Side-chain substitutions in an antibody Fv directed at a bacterial TGS domain

The site on this bacterial TGS domain-containing protein posed a problem of mixed chemistry. Its strands and loops placed aromatic and methionine side chains, costly to leave exposed, among charged and polar groups, costly to bury without a partner. All structures and binding outcomes described here were predicted computationally, and none was measured in an assay.

Target sequence: MTAVSPATGEGLEEVRKNLFRLLNVVRVYSKAPGKKPDLAEPFTLRRGSTVMDMAQAVHKDFAQNLKYARIWRPDKFQGQMANREQALEDGDIIELHM

Starting Fv: VH: EVQLVESGGGLVQPGGSLRLSCAASGFTLSSYFMNWVRQAPGKGLEWVANIESDGGEAYYVDSVRGRFTISRDNAKNSLYLQMNSLRAEDTAVYYCARTGIDPEGAILGDFDYWGQGTLVTVSS VL: DIQMTQSPSTLSASVGDRVTITCRASQSISSSLAWYQQKPRKAPKLLIYKASNLQSGVPSRFSGSGSGTEFTLTISSLQPDDFATYYCQQTIFLPYTFGGGTKVEIK

This is the structural model for those sequences.
Amino acid sequence: MTAVSPATGEGLEEVRKNLFRLLNVVRVYSKAPGKKPDLAEPFTLRRGSTVMDMAQAVHKDFAQNLKYARIWRPDKFQGQMANREQALEDGDIIELHM
Amino acid sequence: EVQLVESGGGLVQPGGSLRLSCAASGFTLSSYFMNWVRQAPGKGLEWVANIESDGGEAYYVDSVRGRFTISRDNAKNSLYLQMNSLRAEDTAVYYCARTGIDPEGAILGDFDYWGQGTLVTVSS
Amino acid sequence: DIQMTQSPSTLSASVGDRVTITCRASQSISSSLAWYQQKPRKAPKLLIYKASNLQSGVPSRFSGSGSGTEFTLTISSLQPDDFATYYCQQTIFLPYTFGGGTKVEIK
């Protein structure tokens, strides 16, 4: 059980992570080059989904024209180039390149 | 016929600088990401640097970041590696290599064509 | 970073032998693996991409298999031209990393 503070919001993100784990899904965020991540429009994908699966969820034109992605994940990725087979995790920020 | 020809290798002292060139022909250089890969004498392969097809972003292995600069001049069909603050462990044959793509142009990440290599020796 | 472990580091074989080389990744790379052949004082040559796809101009006696973390390169009937060192490479994300190599020597 994750402790949550209503006054500060502490623990709320941990509750979200546990809930998504139970539902077997991850939430990922898109980012345009040179822009901040779009945290208001997450994409909910099944656990085990890839960069390619995110591209399809965004739009089929992205899926058809996707060349690679840059990924941000705390303690793992700091904007590294990855191919479209790269698996995504909850909270990933993805910059799709066409 | 795809060709990649490296040049500019030689003997240099530690702390010195050297600039490598790679002349490309037989393909549209501006359609491909390009790489430098090195091989120390008698050792395996190590990826060094990658540059995107338009020269926008460059990526480096940690051991060379801040010392090496990959660049390209698509108008001259050329790729470059500027090597500064050279160390003995930078001694290797340096290959330029083309990143493979699928028919839709997506990055595969393999290296489908390689040059013959140019030797860099860093020694006192 | 992904560590790539090849085995064996050296093997001795005769013309006509079936040769199998193994490559293991420290984490799943799906099918994002390439195999290279390198002869002394020559550049590496791409043999296999995406784990199992034969590069154009490569003889059909070469084949690749595997996904996830375990991969194999097989030469069905070794020929004199096949005595060389073989490397695997993960192609899924930067920094690209290679296995330590497998030297195939004449018995």

Numbering runs sequentially along each chain, without an antibody numbering scheme. Binder residues are labelled VH or VL, and unlabelled residues belong to the target. Each variant was built on the current lead, initially the starting Fv.

1. The first variant combined VH D102F, VH G105A and VL F93K. VH Asp102 had formed a salt bridge with Arg84, VH Gly105 had grazed Lys67, and VL Phe93 had rested against Phe77, Ala82 and Gln86. The variant was predicted to associate far less readily than the current lead. No reliable pose emerged. Losing an ion pair and placing a charge against a nonpolar patch were both plausible, but inseparable, causes.

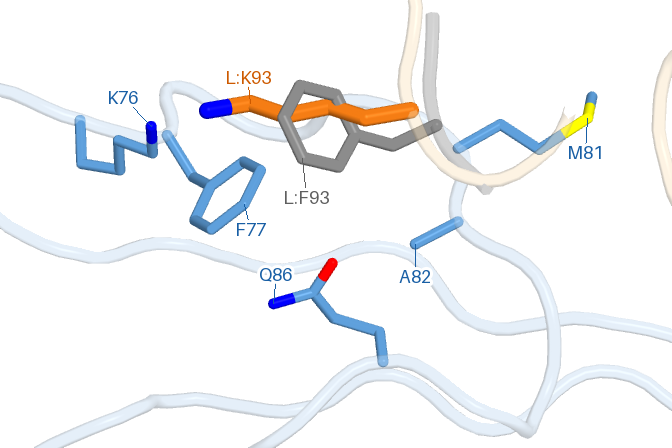
VL F93K on the earlier pose near Phe77, Ala82 and Gln86, with the old side chain gray, the new one orange and target residues blue. Here and below, any dashes link polar atoms that lie close in one sampled model; the description keeps to bonds found in a majority of the models.

2. VH G105D was joined by VL I92A and VL Y96W. VH Gly105 and VL Tyr96 had only brushed Lys67 and Met81, respectively, whereas VL Ile92 had lain against Glu85 and Gln86 and hydrogen-bonded, backbone to backbone, with Asn83. Relative to the current lead, the substitutions greatly weakened the predicted association. The binding geometry was uncertain, although alanine may have sacrificed packing and tryptophan may have crowded the interface.

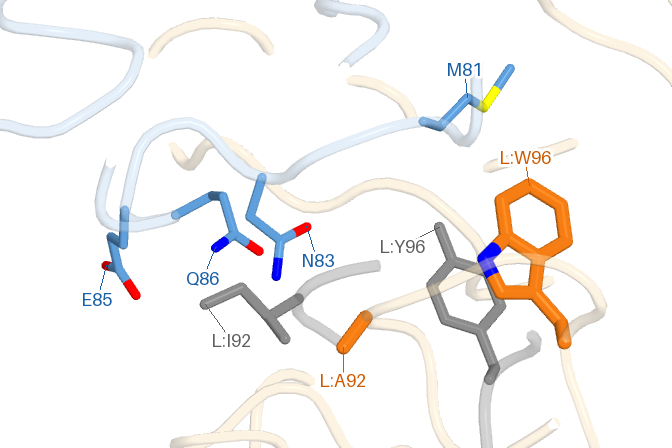
VL I92A and VL Y96W with Met81, Asn83, Glu85 and Gln86.

3. VH E52G, VH G105H and VL I92K came next. VH Glu52 had packed against and hydrogen-bonded to Tyr68, VH Gly105 had skimmed Lys67, and VL Ile92 had met Asn83, Glu85 and Gln86. This variant was computed to bind far worse than the current lead, and it could not be placed reliably. Glycine could not have kept the side-chain bond to Tyr68, but that loss was not isolated.

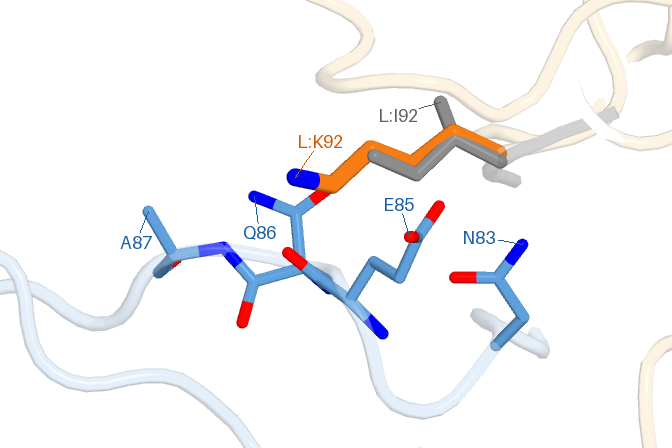
VL I92K on the earlier pose beside Asn83, Glu85 and Gln86.

4. VL S30D replaced a serine that had lain against Glu85. The Fv was predicted to hold the target much more loosely, with no dependable pose. Repulsion between neighbouring carboxylates was the simplest inference.

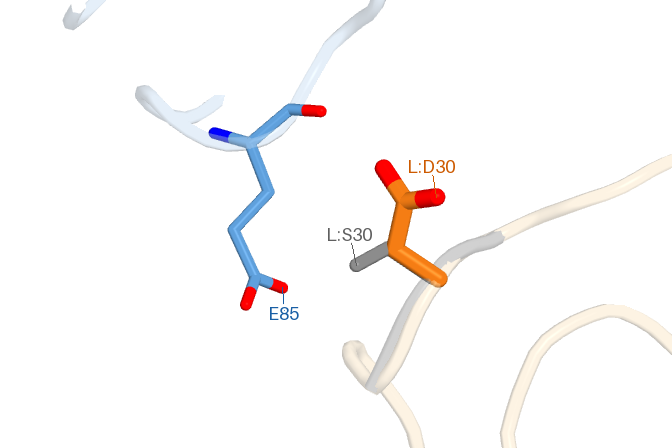
VL S30D on the earlier pose next to Glu85.

5. VH G105S added a small side chain where glycine, in CDR-H3, had made only glancing contact with Lys67. By prediction, it was a large setback, and the pose became uncertain. So slight a contact did not explain this. The loop may have needed a backbone conformation most accessible to glycine.

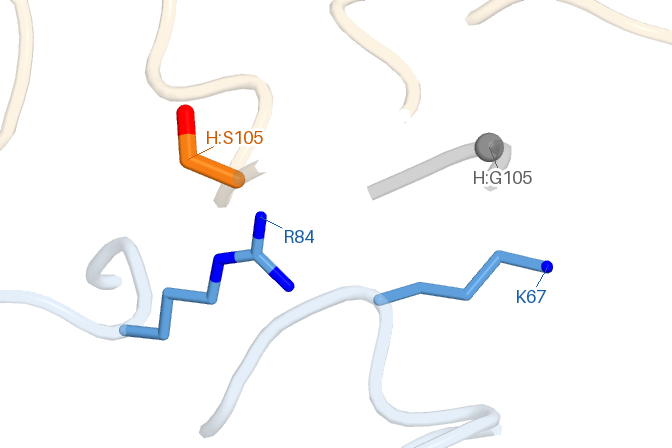
VH G105S on the earlier pose near Lys67 and Arg84.

6. VL F93I exchanged the CDR-L3 ring resting on Phe77, Ala82 and Gln86 for a branched aliphatic group. The modelled complex appeared more stable, and this variant became the current lead. Isoleucine kept Phe77 and Ala82 and met Gln80 in place of Gln86. A more compact hydrophobic group probably fitted the patch better.

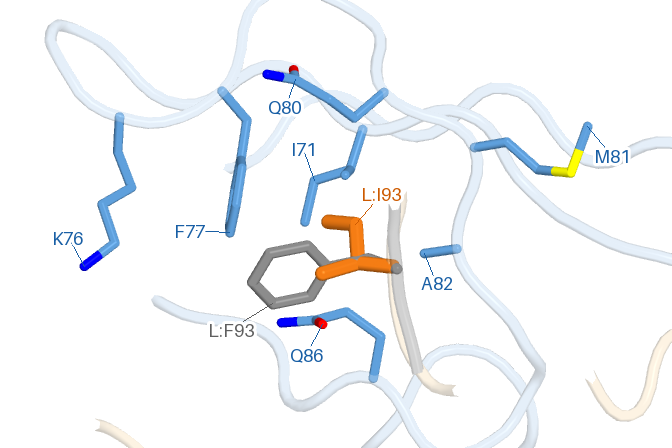
VL F93I among Phe77, Gln80, Ala82 and Gln86.

7. VL S30T added a methyl group to the serine lying against Glu85. The variant was expected to associate about as readily as the current lead, which was retained. Threonine touched Glu85 only lightly. Unlike aspartate, a neutral hydroxyl side chain seemed tolerable here, though the methyl brought no evident benefit.

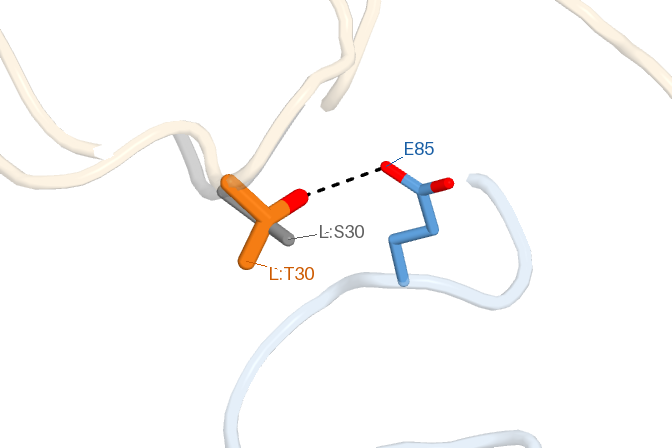
VL S30T beside Glu85.

8. VL S30P, VL I92Y and VL L94R were introduced together. VL Ser30 had adjoined Glu85, while VL Ile92 and VL Leu94 had packed against Asn83 and Met81, respectively, and bonded to their backbones. VL Ile92 had also touched Glu85 and Gln86. The substitutions sharply weakened the computed association, leaving no trustworthy pose. Added bulk or charge might have disrupted the backbone pairing, or proline might have distorted CDR-L1.

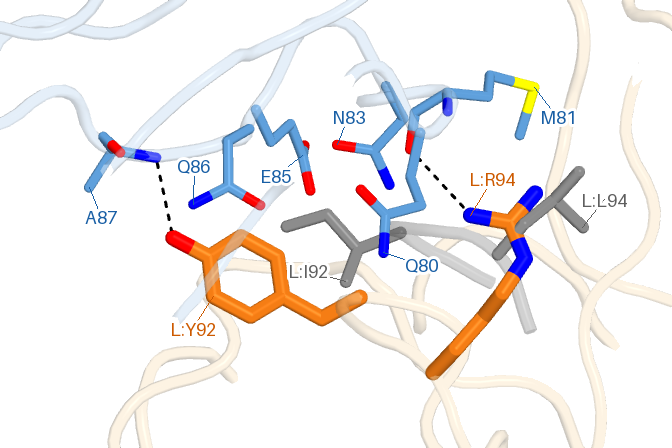
VL I92Y and VL L94R with Met81, Asn83, Glu85 and Gln86.

9. VH G105S returned alongside VH L108V and VL I93T. VH Gly105 and VH Leu108 had grazed Lys67 and Asn83, respectively, and VL Ile93 had covered Phe77, Gln80 and Ala82. Versus the current lead, predicted binding was far worse. VH Ser105 still brushed Lys67, and the VH Val108 backbone hydrogen-bonded to Asn83. VL Thr93 lost Gln80 but bonded to the Met81 backbone. The new bonds apparently failed to offset reduced hydrophobic packing or the glycine replacement, already unfavorable alone.

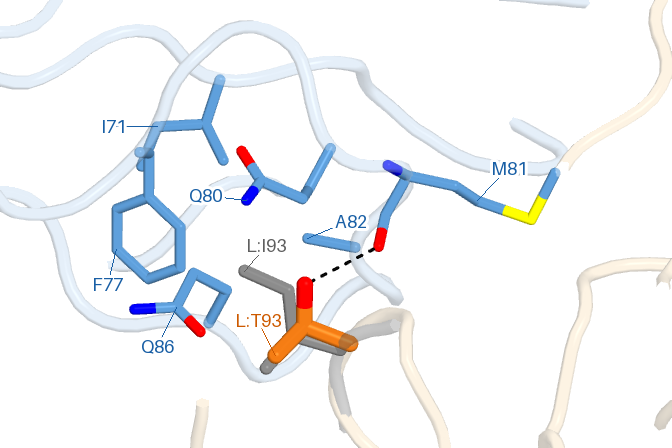
VL I93T with Phe77, Gln80, Met81 and Ala82.

10. VH A106P altered a CDR-H3 alanine nestled against Lys67 and Arg84. The Fv was modelled as binding much more loosely than the current lead. Proline made no persistent target contact. Its ring, which restricts the backbone and removes the amide hydrogen, probably reshaped the loop.

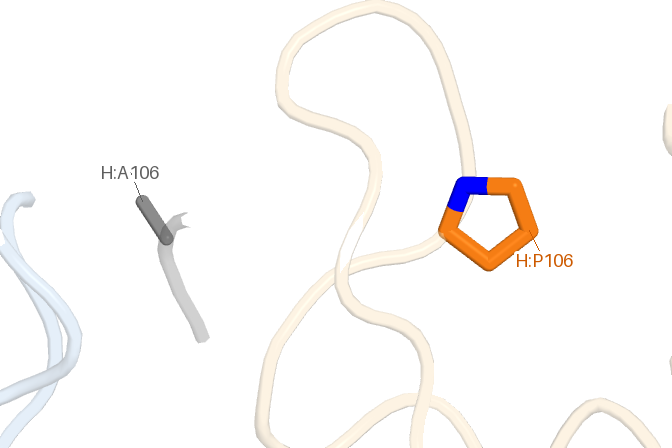
Close-up of VH A106P, with the earlier binder laid onto the new pose.

11. VH E52D was combined with VL S30D and VL L94F. VH Glu52 had hydrogen-bonded to Tyr68, VL Ser30 had touched Glu85, and VL Leu94 had met Met81 through packing and a backbone bond. The combination was a major predicted setback and yielded no credible pose. VL S30D might have sufficed, given its effect alone, so the shorter acid and the larger ring could not be judged.

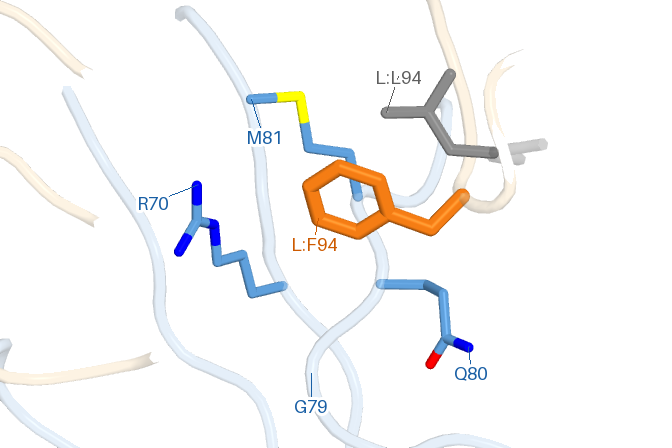
VL L94F near Arg70, Gln80 and Met81.

12. VH F33I replaced the CDR-H1 phenylalanine that had leaned on Tyr68 and Met81. The computed complex appeared more stable than that of the current lead, and the substitution was carried forward. Isoleucine preserved both contacts. In addition, VH Tyr59 gained packing and a hydrogen bond with Arg70, and VH Ile107 reached Met81. The smaller side chain may have let its neighbours settle closer.

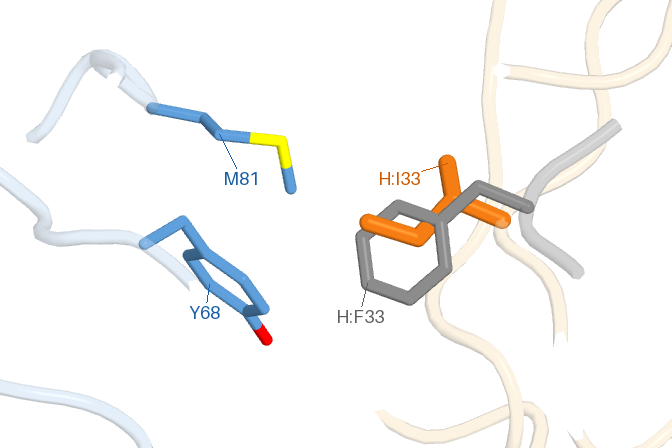
VH F33I against Tyr68 and Met81.

13. VL S32L changed a CDR-L1 serine that had hydrogen-bonded to Asn83 and Glu85, the latter also through its backbone. The variant was predicted to associate far less readily than the current lead, and its placement was unreliable. Leucine presumably crowded this polar spot while depriving it of a hydroxyl partner.

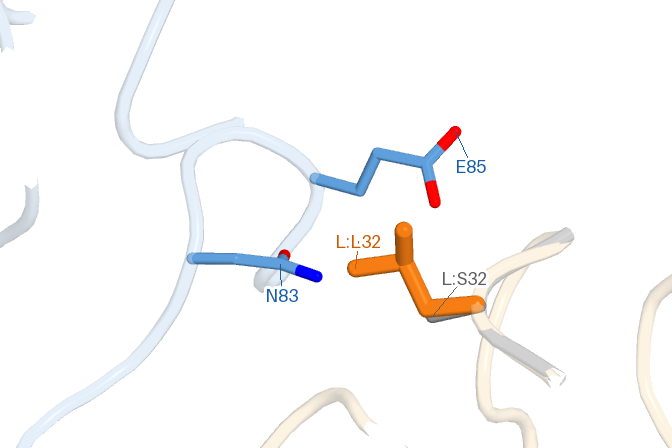
VL S32L on the earlier pose beside Asn83 and Glu85.

14. VH Y59D, VH E104S and VH A106S were made together. VH Tyr59 had packed on Arg70 and Met81 and hydrogen-bonded to Arg70, VH Glu104 had skimmed Gln64, and VH Ala106 had touched Lys67 and Arg84. The substitutions strengthened the predicted association, and all three entered the current lead. VH Asp59 formed a salt bridge with Arg70, as now did VH Glu52 and VH Glu57. VH Ser106 hydrogen-bonded to Arg84 and the backbones of Leu66 and Lys67, while VH Ser104 merely brushed Gln64 and Arg84. VL Ile92 lost its packing on Asn83. Better polar complementarity probably helped, though no single substitution could be credited.

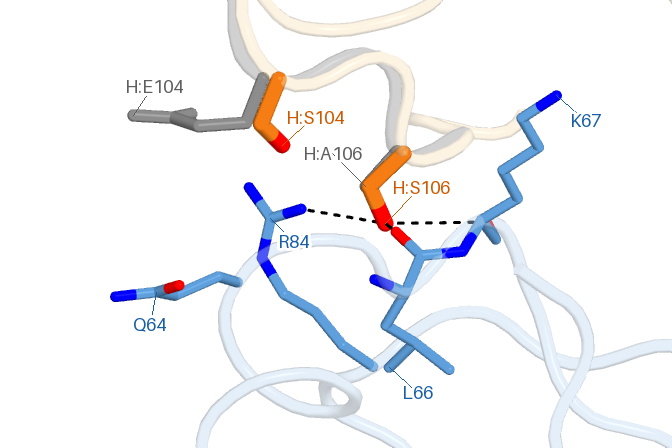
VH A106S and VH E104S with Gln64, Leu66, Lys67 and Arg84.

15. VH D59W put an indole in place of the CDR-H2 carboxylate paired with Arg70. The variant was computed to bind about as well as the current lead and was not adopted. Tryptophan spread over Tyr68, Arg70 and Met81 and hydrogen-bonded to the Gly79 backbone. However, VH Glu52 lost its salt bridge to Arg70, and VH Ser106 its packing on Lys67. Broader packing seemingly balanced the lost ion pairs.

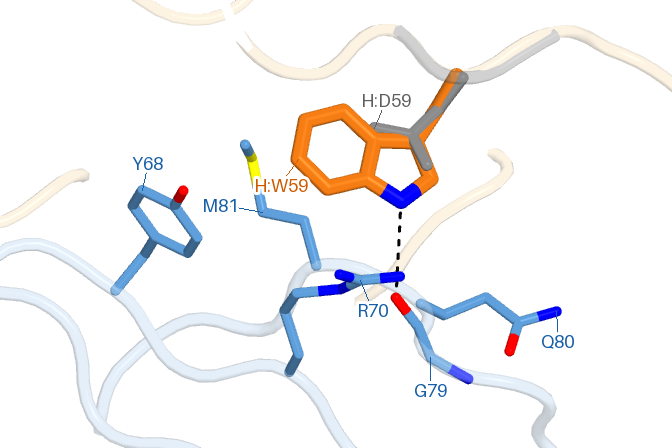
VH D59W with Tyr68, Arg70, Gly79 and Met81.

The best design overall was variant 14, carrying VH F33I, Y59D, E104S and A106S with VL F93I. It was predicted to bind far better than the starting Fv, through a confidently modelled interface.

Final Fv: VH: EVQLVESGGGLVQPGGSLRLSCAASGFTLSSYIMNWVRQAPGKGLEWVANIESDGGEADYVDSVRGRFTISRDNAKNSLYLQMNSLRAEDTAVYYCARTGIDPSGSILGDFDYWGQGTLVTVSS VL: DIQMTQSPSTLSASVGDRVTITCRASQSISSSLAWYQQKPRKAPKLLIYKASNLQSGVPSRFSGSGSGTEFTLTISSLQPDDFATYYCQQTIILPYTFGGGTKVEIK

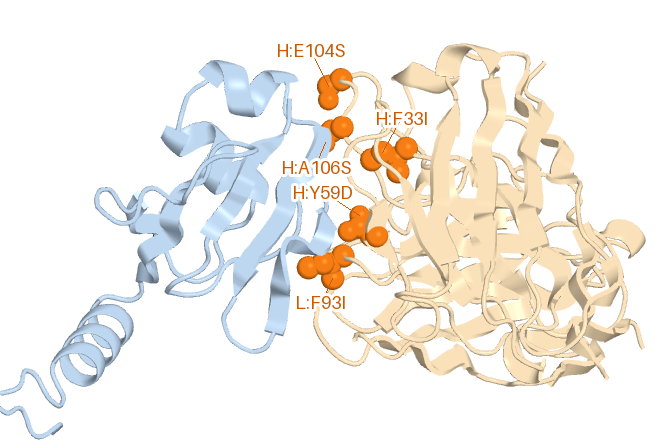
The final complex, with the target pale blue, the binder pale orange and side chains differing from the start as orange spheres.

The predictions favored compact hydrophobic groups on the target's nonpolar patches: isoleucine at VH 33 against Tyr68 and Met81, and at VL 93 against Phe77 and Ala82. Around these, the preferred model placed acids at VH 52, 57 and 59 facing Arg70 and at VH 102 facing Arg84, although tryptophan served comparably at VH 59. Small hydroxyl side chains suited VL 30 and 32 near Glu85 and, with less certainty, VH 106. Backbone bonds from VH Ile107, VL Ile92 and VL Leu94 to Lys67, Asn83 and Met81, respectively, anchored the loops. The predictions argued against an acid at VL 30, a bulky nonpolar group at VL 32, proline at VH 106 and replacement of VH Gly105.